Side-chain preferences of a nanobody directed at a DUF3969 family protein

The target was a DUF3969 family protein from Bacillota, and the sequence studied may represent a single domain of it. The site considered here was an almost entirely helical surface on which charged, polar and aliphatic side chains lay close together.

Target sequence: MKLIIEIDNDTYLQSYLSILSIGVLECLEKKLISYDDAMNILYFPGIIDKFEEIFPDLGNALHLGTELEDVAELIPEKLAQSICEIRKLNSKSIKFDASKKQHVFYKLI

The binder was a nanobody (VHH) of 115 residues, with three complementarity-determining regions (CDR1, CDR2 and CDR3) carried on a framework.

Starting design: QLQLVESGGGLVQAGGSMRLSCAASRNIANIEAGWHRQAPGKQRELVAKIEGRSTDYADSVKGRFTISRDNTKNTVYLQMNSLKVEDTAVYYCAADFNVVNVSYWGQGTQVTVSS

Co-folded model of the target and the binder:
């Protein structure tokens, strides 16, 4: 079974990825997922580079996310601050259009 | 605790080459690493930085210096070619946690370029 997500608007794509990033950060903070899980979901370097070409601010926030595992190991006292900083950046990248048009479509195949 | 140890500095003739090494006490593959230098009486300046596969260089060293890393050895390198007298400085390795603006520094290694 595969889920395909189609997003036909750049503002909605940036907002969708930013919301996903906030969800990943919440799960990391609550220890519901590992850092490997976060890397597999969103903080994978190859995909981050592609998003940065289109959305520089989102890409920057995702790059900072790749530092979290090392922060947890080397400066664990800064981990909560690190998550907070990335959450702030992701929150600023969320932009909603008041239009009634649907831009996010799901296909289950 | 992260520790950075530079090596490979010394005396070299102008036009010569030298490679600096920065050994990290643990894996820093996802952390921005770089080389800075400070000449006598001057402010410390960025020479080169590497994050993942992305590299950046100061204009004064472009085409002559190459930053690289070997993640299996937790080591960052600075290959310096076509050295000039004005490259004489103490070279410092840095690792930057950009998410919280925390930097770790080595003790530095002296590079002296003689004419």
């Amino acid at each position: 079974m595969k889920l395909i997500i189609e997003i036909d608007n750049d503002t909605y794509l940036q907002s969708y990825l930013s919301i996903l990033s906030i969800g990943v950060l919440e799960c990391l903070e609550k220890k519901l997922i590992s850092y490997d899980d976060a890397m597999n979901i969103l903080y994978f370097p190859g995909i981050i580079d592609k998003f940065e070409e289109i959305f520089p601010d989102l890409g920057n926030a995702l790059h900072l996310g790749t530092e979290l595992e090392d922060v947890a190991e080397l400066i664990p006292e800064k981990l909560a601050q690190s998550i907070c900083e990335i959450r702030k950046l992701n929150s600023k990248s969320i932009k909603f259009d008041a239009s009634k048009k649907q831009h996010v479509f799901y296909k289950l195949i | 605790q992260l520790q950075l140890v530079e090596s490979g500095g010394g005396l070299v003739q102008a036009g010569g080459s030298m490679r600096l090494s920065c050994a990290a006490s643990r894996n820093i593959a996802n952390i921005e690493a770089g080389w800075h230098r400070q000449a006598p009486g001057k402010q410390r300046e960025l020479v080169a930085k590497i994050e993942g596969r992305s590299t950046d260089y100061a204009d004064s060293v472009k085409g002559r210096f190459t930053i690289s890393r070997d993640n299996t050895k937790n080591t960052v390198y600075l290959q310096m070619n076509s050295l000039k007298v004005e490259d004489t400085a103490v070279y410092y390795c840095a690792a930057d946690f950009n998410v919280v603006n925390v930097s770790y520094w080595g003790q530095g290694t002296q590079v002296t370029v003689s004419s």

Residues are numbered sequentially along each chain, without an antibody numbering scheme. Every structure and every effect on binding described here was predicted by computation, and none was measured. Each trial made one swap in the binder and compared the variant with the reference, meaning the best design up to that point. The starting design was the first reference.

1. For the F97K variant, the predicted binding affinity declined. The swap replaced an aromatic ring in CDR3 with a flexible side chain ending in a positive charge. Neither the starting design nor the variant could be placed reliably on the target, so the decline could not be traced to any contact, and Phe97 was retained.

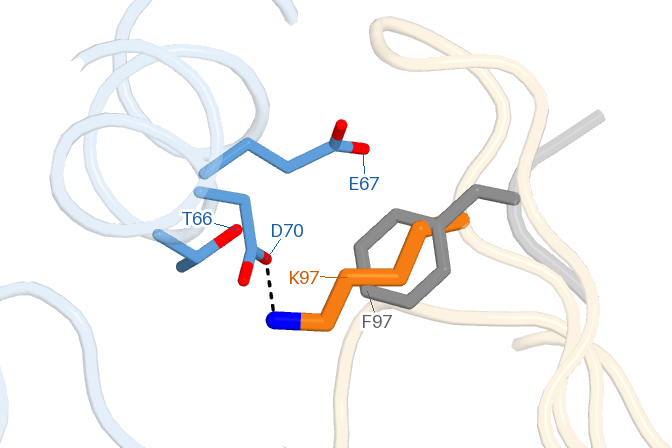
The F97K swap near target Thr66, Glu67 and Asp70, with the old binder laid onto the new pose and, as in all close-ups, the old side chain gray, the new one orange and target residues blue. Throughout, dashed lines are the polar contacts of just the one model drawn; only those that persist from model to model count as bonds in the text.

2. On computational assessment, V99I seemed to hurt binding. Isoleucine keeps the branched, hydrophobic character of this CDR3 valine and adds only a methylene group. The position may have been sensitive to size or shape, but the binding geometry was uncertain for both designs and no clash could be identified. The reference was unchanged.

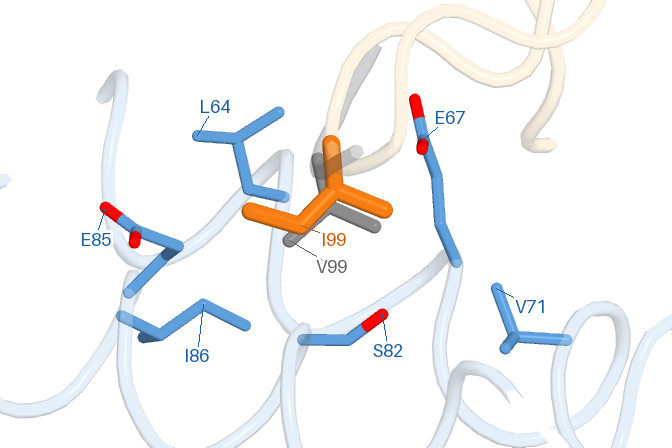
The V99I swap, shown with target residues including Leu64, Ser82 and Ile86.

3. In the V102R variant, interaction with the target was predicted to be disfavoured. A small nonpolar residue in CDR3 gave way to a long, positively charged one that is costly to remove from water. Without a dependable model of either complex, the effects of bulk and charge could not be separated. Val102 stayed in place.

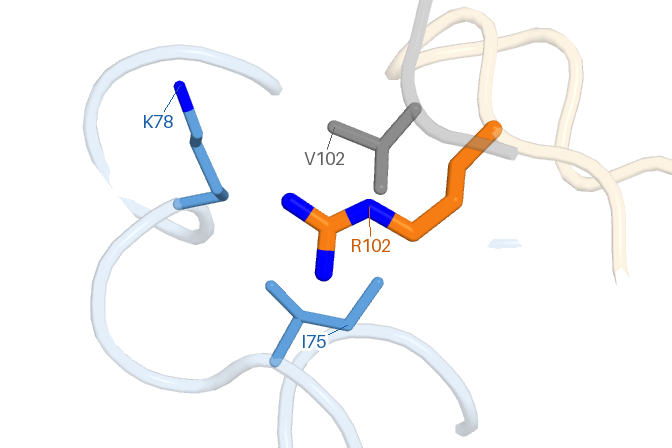
The V102R swap beside target Ile75 and Lys78.

4. When N30E was made, the binder was predicted to bind the target less well. The swap lengthened a CDR1 side chain and turned a neutral amide into a carboxylate. Added negative charge could plausibly be unwelcome on a target with many acidic residues, although the unsettled poses revealed no specific repulsion. The variant was set aside.

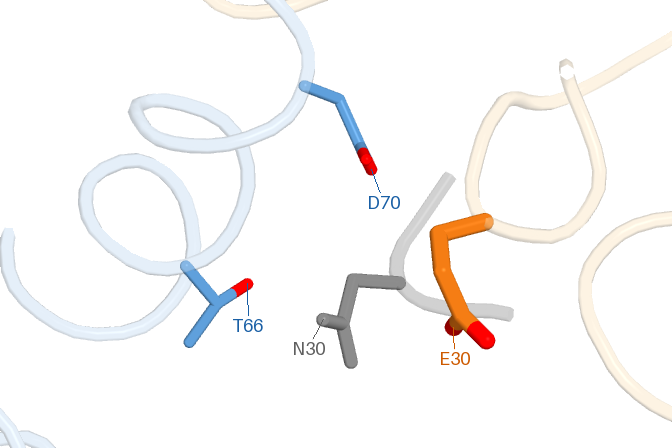
The N30E swap with target Thr66 and Asp70.

5. Owing to I31R, the modelled interaction was undermined. Here a hydrophobic CDR1 residue was exchanged for arginine, and again neither design had a well-defined position on the target. The result was compatible with a preference for a nonpolar side chain at position 31, and it suggested that positive charge was not useful simply because the target was rich in carboxylates. The reference kept Ile31.

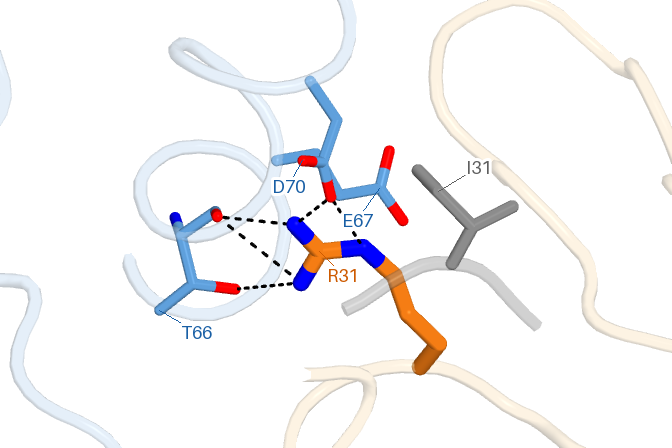
The I31R swap with target Thr66, Glu67 and Asp70.

6. For the V100I variant, the computed affinity fell. As at the neighbouring position 99, a CDR3 valine was enlarged by one carbon with little change in polarity. No trustworthy contacts were available to explain the loss, but extra hydrophobic surface was evidently not sufficient to improve the prediction. The swap was not kept.

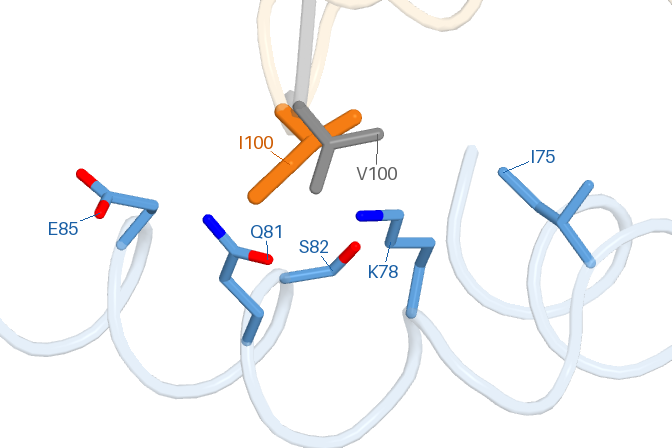
The V100I swap among target residues including Lys78, Gln81 and Ser82.

7. In the calculations, V99K appeared to harm binding. Lysine removed the branching at this CDR3 position and introduced both length and charge. Since isoleucine had also fared worse, a compact nonpolar residue may have suited position 99 best, an inference drawn from the rankings because the placement of the binder remained unresolved. Val99 was retained.

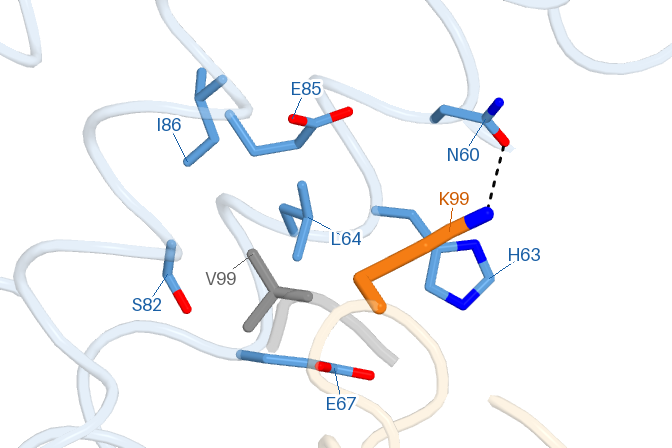
The V99K swap, shown with target residues including Leu64, Glu67, Glu85 and Ile86.

8. With V100S, association with the target was expected to be disfavoured. Serine is smaller than valine and offers a hydroxyl group in place of a hydrocarbon branch. Both a larger nonpolar residue and a smaller polar one had now ranked below valine at this CDR3 position, which hinted at a fairly narrow requirement, though no reliable structure showed its origin. The reference stood.

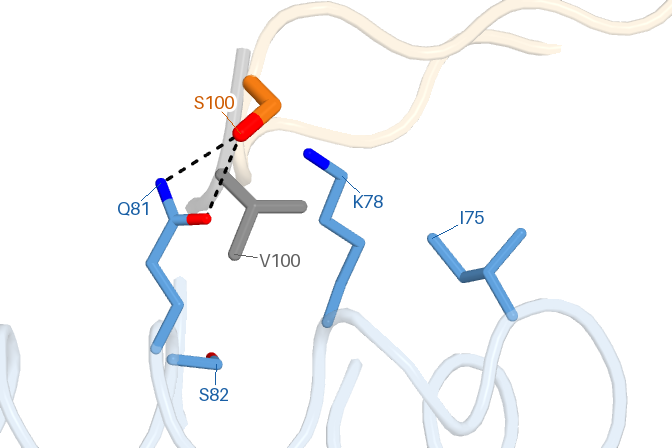
The V100S swap with target Ile75, Lys78, Gln81 and Ser82.

9. When V102Q was made, the binder was predicted to bind about equally well. The neutral amide of glutamine was thus tolerated at a CDR3 position where arginine had not been. This suggested that the charge or greater size of arginine had mattered more than polarity itself, although the poses were too uncertain to confirm it. With no gain, the swap was not carried forward.

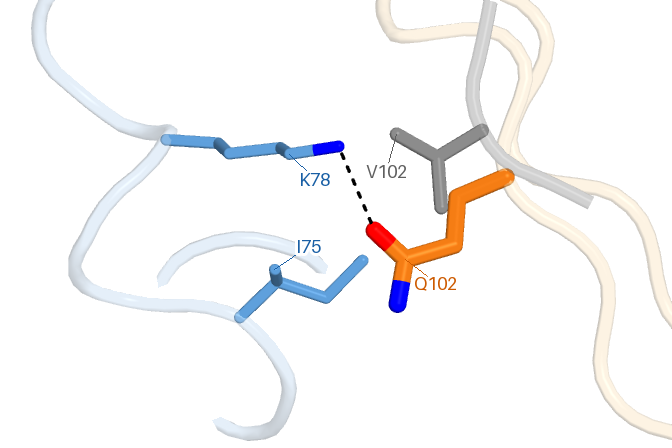
The V102Q swap beside target Ile75 and Lys78.

10. As a result of F97P, the predicted interaction was weakened. Proline removes the aromatic ring, restricts the backbone and lacks the amide hydrogen that other residues can donate. Either the lost side-chain surface or an altered CDR3 conformation could have been responsible, and the poorly defined complexes did not distinguish between them. Phe97 was kept.

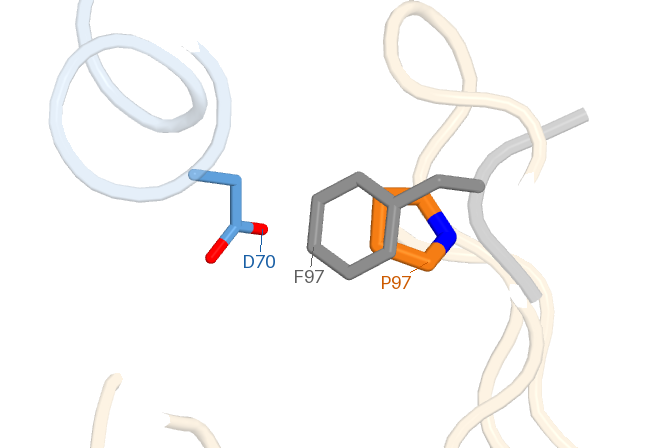
The F97P swap near target Asp70, with the old binder laid onto the new pose.

11. For the F97Q variant, the modelled affinity decreased. Glutamine brought neither the charge of lysine nor the backbone constraint of proline, yet it too ranked below phenylalanine. The simplest reading, still without a credible pose, was that this CDR3 position benefited from a substantial hydrophobic side chain. The starting design remained the reference.

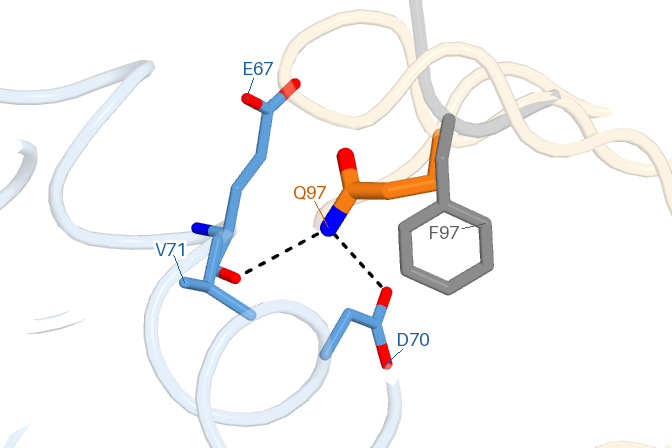
The F97Q swap near target Glu67, Asp70 and Val71, with the old binder superposed on the new pose.

12. On computational assessment, R26V seemed neutral for binding. The swap exchanged a long, cationic CDR1 side chain for a short hydrophobic one, a considerable chemical change. Because neither design adopted a dependable orientation, the result said little about what position 26 might contribute to a well-formed interface. Arg26 was left in the reference.

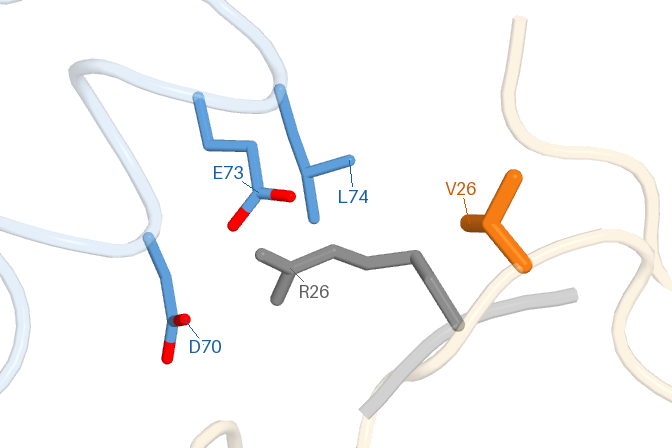
The R26V swap with target Asp70, Glu73 and Leu74.

13. In the E51R variant, interaction with the target was predicted to be far more favourable. This charge reversal in CDR2 gave a complex that could be modelled with confidence. Binder Arg51 formed a salt bridge with target Glu52, made a hydrogen bond to target Asn60 and lay against target His63. Arginine suits such surroundings because its guanidinium group is positively charged, donates hydrogen bonds and presents a flat face for packing. The former glutamate had no assignable contacts, but in the same pose it would presumably have been repelled by Glu52. The variant became the new reference.

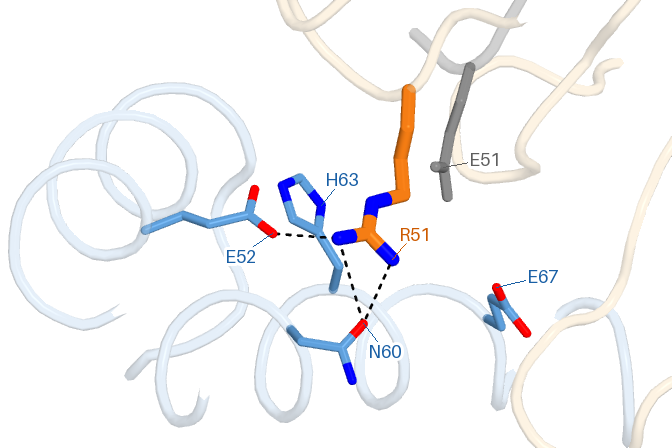
The E51R swap with target Glu52, Asn60, His63 and Glu67.

14. When R53K was made, the binder was expected to bind about as well as before. In the reference, Arg53 of CDR2 rested against target Asp49 and engaged it through a backbone hydrogen bond and a salt bridge. Lys53 preserved the packing and the hydrogen bond but not the salt bridge. That ion pair therefore appeared to add little, as is often the case where water competes for charged groups. The reference retained Arg53.

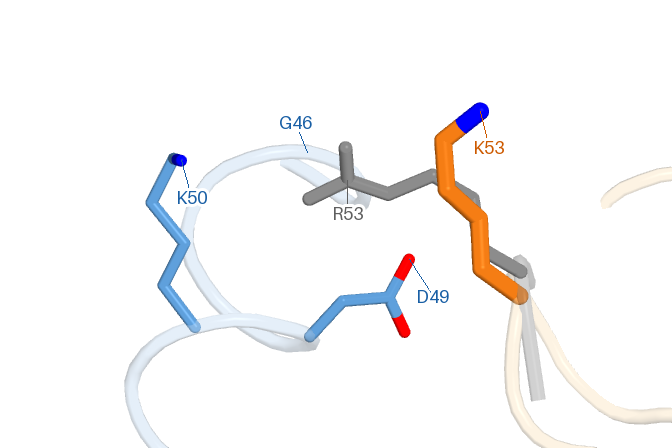
The R53K swap with target Gly46, Asp49 and Lys50.

15. Owing to I31L, the computed interaction was reinforced. Ile31 of CDR1 had packed against target Glu67 and Asp70, and Leu31 met the same residues, so the contacts alone did not explain the gain. Acidic side chains have methylene groups against which a hydrocarbon can rest, and leucine, which branches one carbon farther from the backbone, may have fitted these more comfortably. A role based on shape would also accord with the earlier decline seen with arginine. I31L was carried forward alongside E51R.

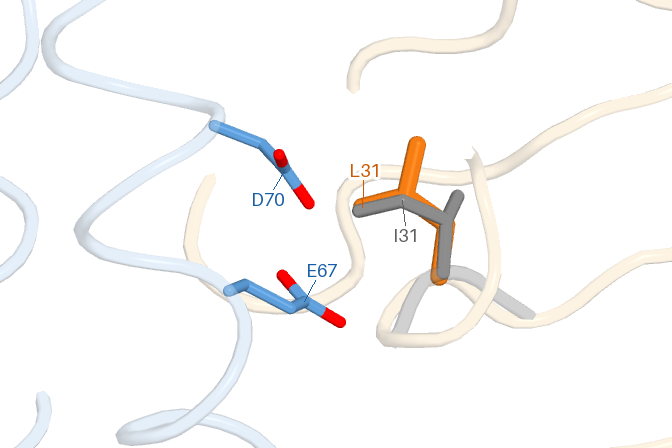
The I31L swap beside target Glu67 and Asp70.

16. For the F97I variant, the predicted affinity improved. Phe97 of CDR3 had contacted target Asp70, Val71, Leu74 and Ile75, whereas Ile97 lay against Glu67 and Leu74. The change also reached other parts of the binder. Framework Leu2 gained packing with target Leu74, Arg26 gained packing with target Glu73, and Asn30 formed a hydrogen bond to the backbone of target Thr66. In exchange, Val100 lost contact with target Gln81 and Ser82, and Val102 with target Lys78. The smaller side chain may have let the nanobody settle differently, while supplying hydrophobic bulk that lysine, proline and glutamine had not. E51R/I31L/F97I became the reference.

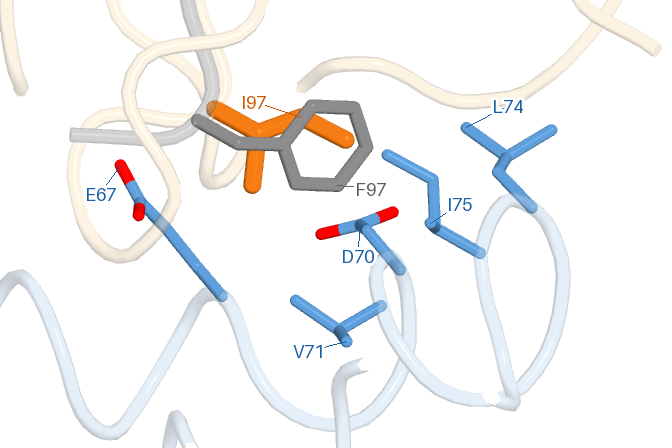
The F97I swap with target Glu67, Asp70, Val71, Leu74 and Ile75.

17. In the calculations, R51Y appeared to hurt binding. Tyr51 in CDR2 still lay against target His63, and it added packing and a hydrogen bond with target Glu67, but the salt bridge to Glu52 and the hydrogen bond to Asn60 were gone. Elsewhere, binder Arg53 lost its backbone hydrogen bond to target Asp49, and binder Arg26 no longer packed against target Glu73. Taken with the poor showing of glutamate, this suggested that position 51 needed a positive group able to reach Glu52 and Asn60, for which an aromatic ring did not compensate. Arg51 was retained.

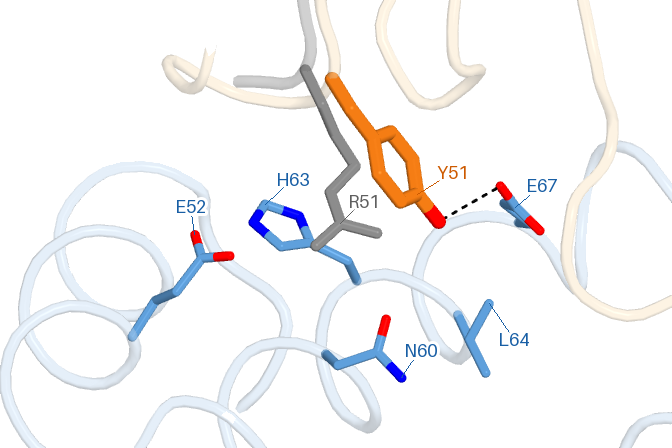
The R51Y swap with target Glu52, Asn60, His63, Leu64 and Glu67.

18. With R26E, interaction with the target was predicted to be disfavoured. Arg26 of CDR1 had formed salt bridges with target Asp70 and Glu73 and had packed against Glu73 and Leu74. Glu26 lost these contacts and placed its own negative charge near Glu73, so the decline probably combined lost attraction with added repulsion. Valine had been tolerated here, but in a design with no settled pose, and the cost of merely removing the arginine from this interface remained unknown. The reference was unchanged.

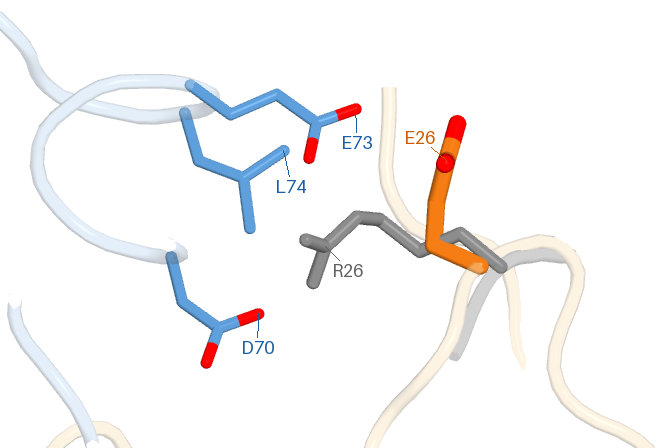
The R26E swap with target Asp70, Glu73 and Leu74.

19. When R53K was made in the E51R/I31L/F97I background, the binder was predicted to bind about equally well. Arg53 had no salt bridge in this reference, and both it and Lys53 packed against target Asp49 and made a backbone hydrogen bond to it. The packing of binder Arg26 against target Glu73 was lost without evident cost. As in trial 14, the two basic residues seemed interchangeable at this CDR2 position, and the swap was not adopted.

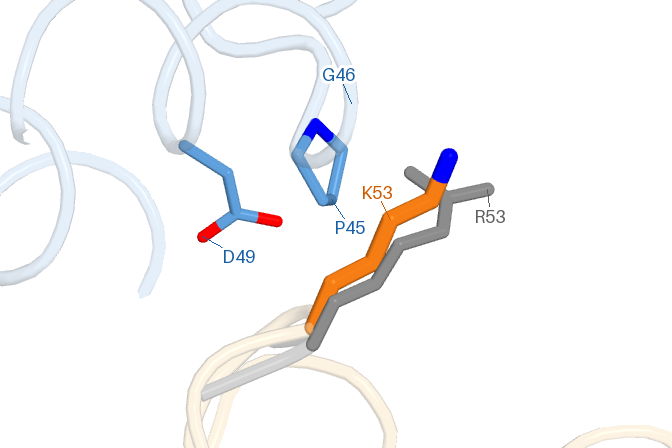
The R53K swap with target Pro45, Gly46 and Asp49.

The best design overall was E51R/I31L/F97I. Its predicted binding was far better than that of the starting design, and its interface was modelled with confidence.

Final design: QLQLVESGGGLVQAGGSMRLSCAASRNIANLEAGWHRQAPGKQRELVAKIRGRSTDYADSVKGRFTISRDNTKNTVYLQMNSLKVEDTAVYYCAADINVVNVSYWGQGTQVTVSS

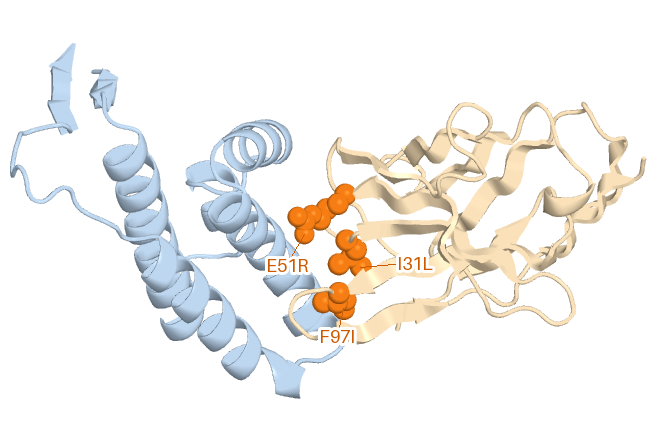
The whole final complex, with the target pale blue, the binder pale orange and the side chains that differ from the start (Leu31, Arg51 and Ile97) as orange spheres.

Taken together, the predictions favoured a binder that met the target's carboxylates with well-placed positive charges. The clearest preference was for arginine at binder position 51, where it engaged target Glu52, Asn60 and His63. Binder Arg26 paired with target Asp70 and Glu73, while position 53 accepted either arginine or lysine against target Asp49. Neutral polar residues supplemented these contacts, with binder Asn30 hydrogen-bonded to the backbone of target Thr66 and binder Asn98 linked to target Glu67 by a backbone hydrogen bond.

Elsewhere the predictions favoured aliphatic side chains of particular shapes: leucine at position 31 against target Glu67 and Asp70, and isoleucine at position 97 against target Glu67 and Leu74. Valine was the best residue tried at position 99, which in the final model lay against target Leu64, Ser82 and Ile86, and at position 100, against target Lys78. Binder Leu2 and Tyr104 added packing around target Leu74, and binder Val102 met target Ile75, although glutamine had been tolerated in its place.

The changes to avoid, according to the predictions, were glutamate at binder positions 26, 30 or 51, tyrosine at 51, arginine at 31 or 102, lysine, glutamine or proline at 97, and larger or more polar replacements for the valines at 99 and 100. Many of these were tested only before the binder had a reliable pose, so their structural basis was less certain. On this target the models favoured positive charge at positions 51 and 26, opposite acidic partners, and closely fitting hydrocarbon at positions 31, 97, 99 and 100.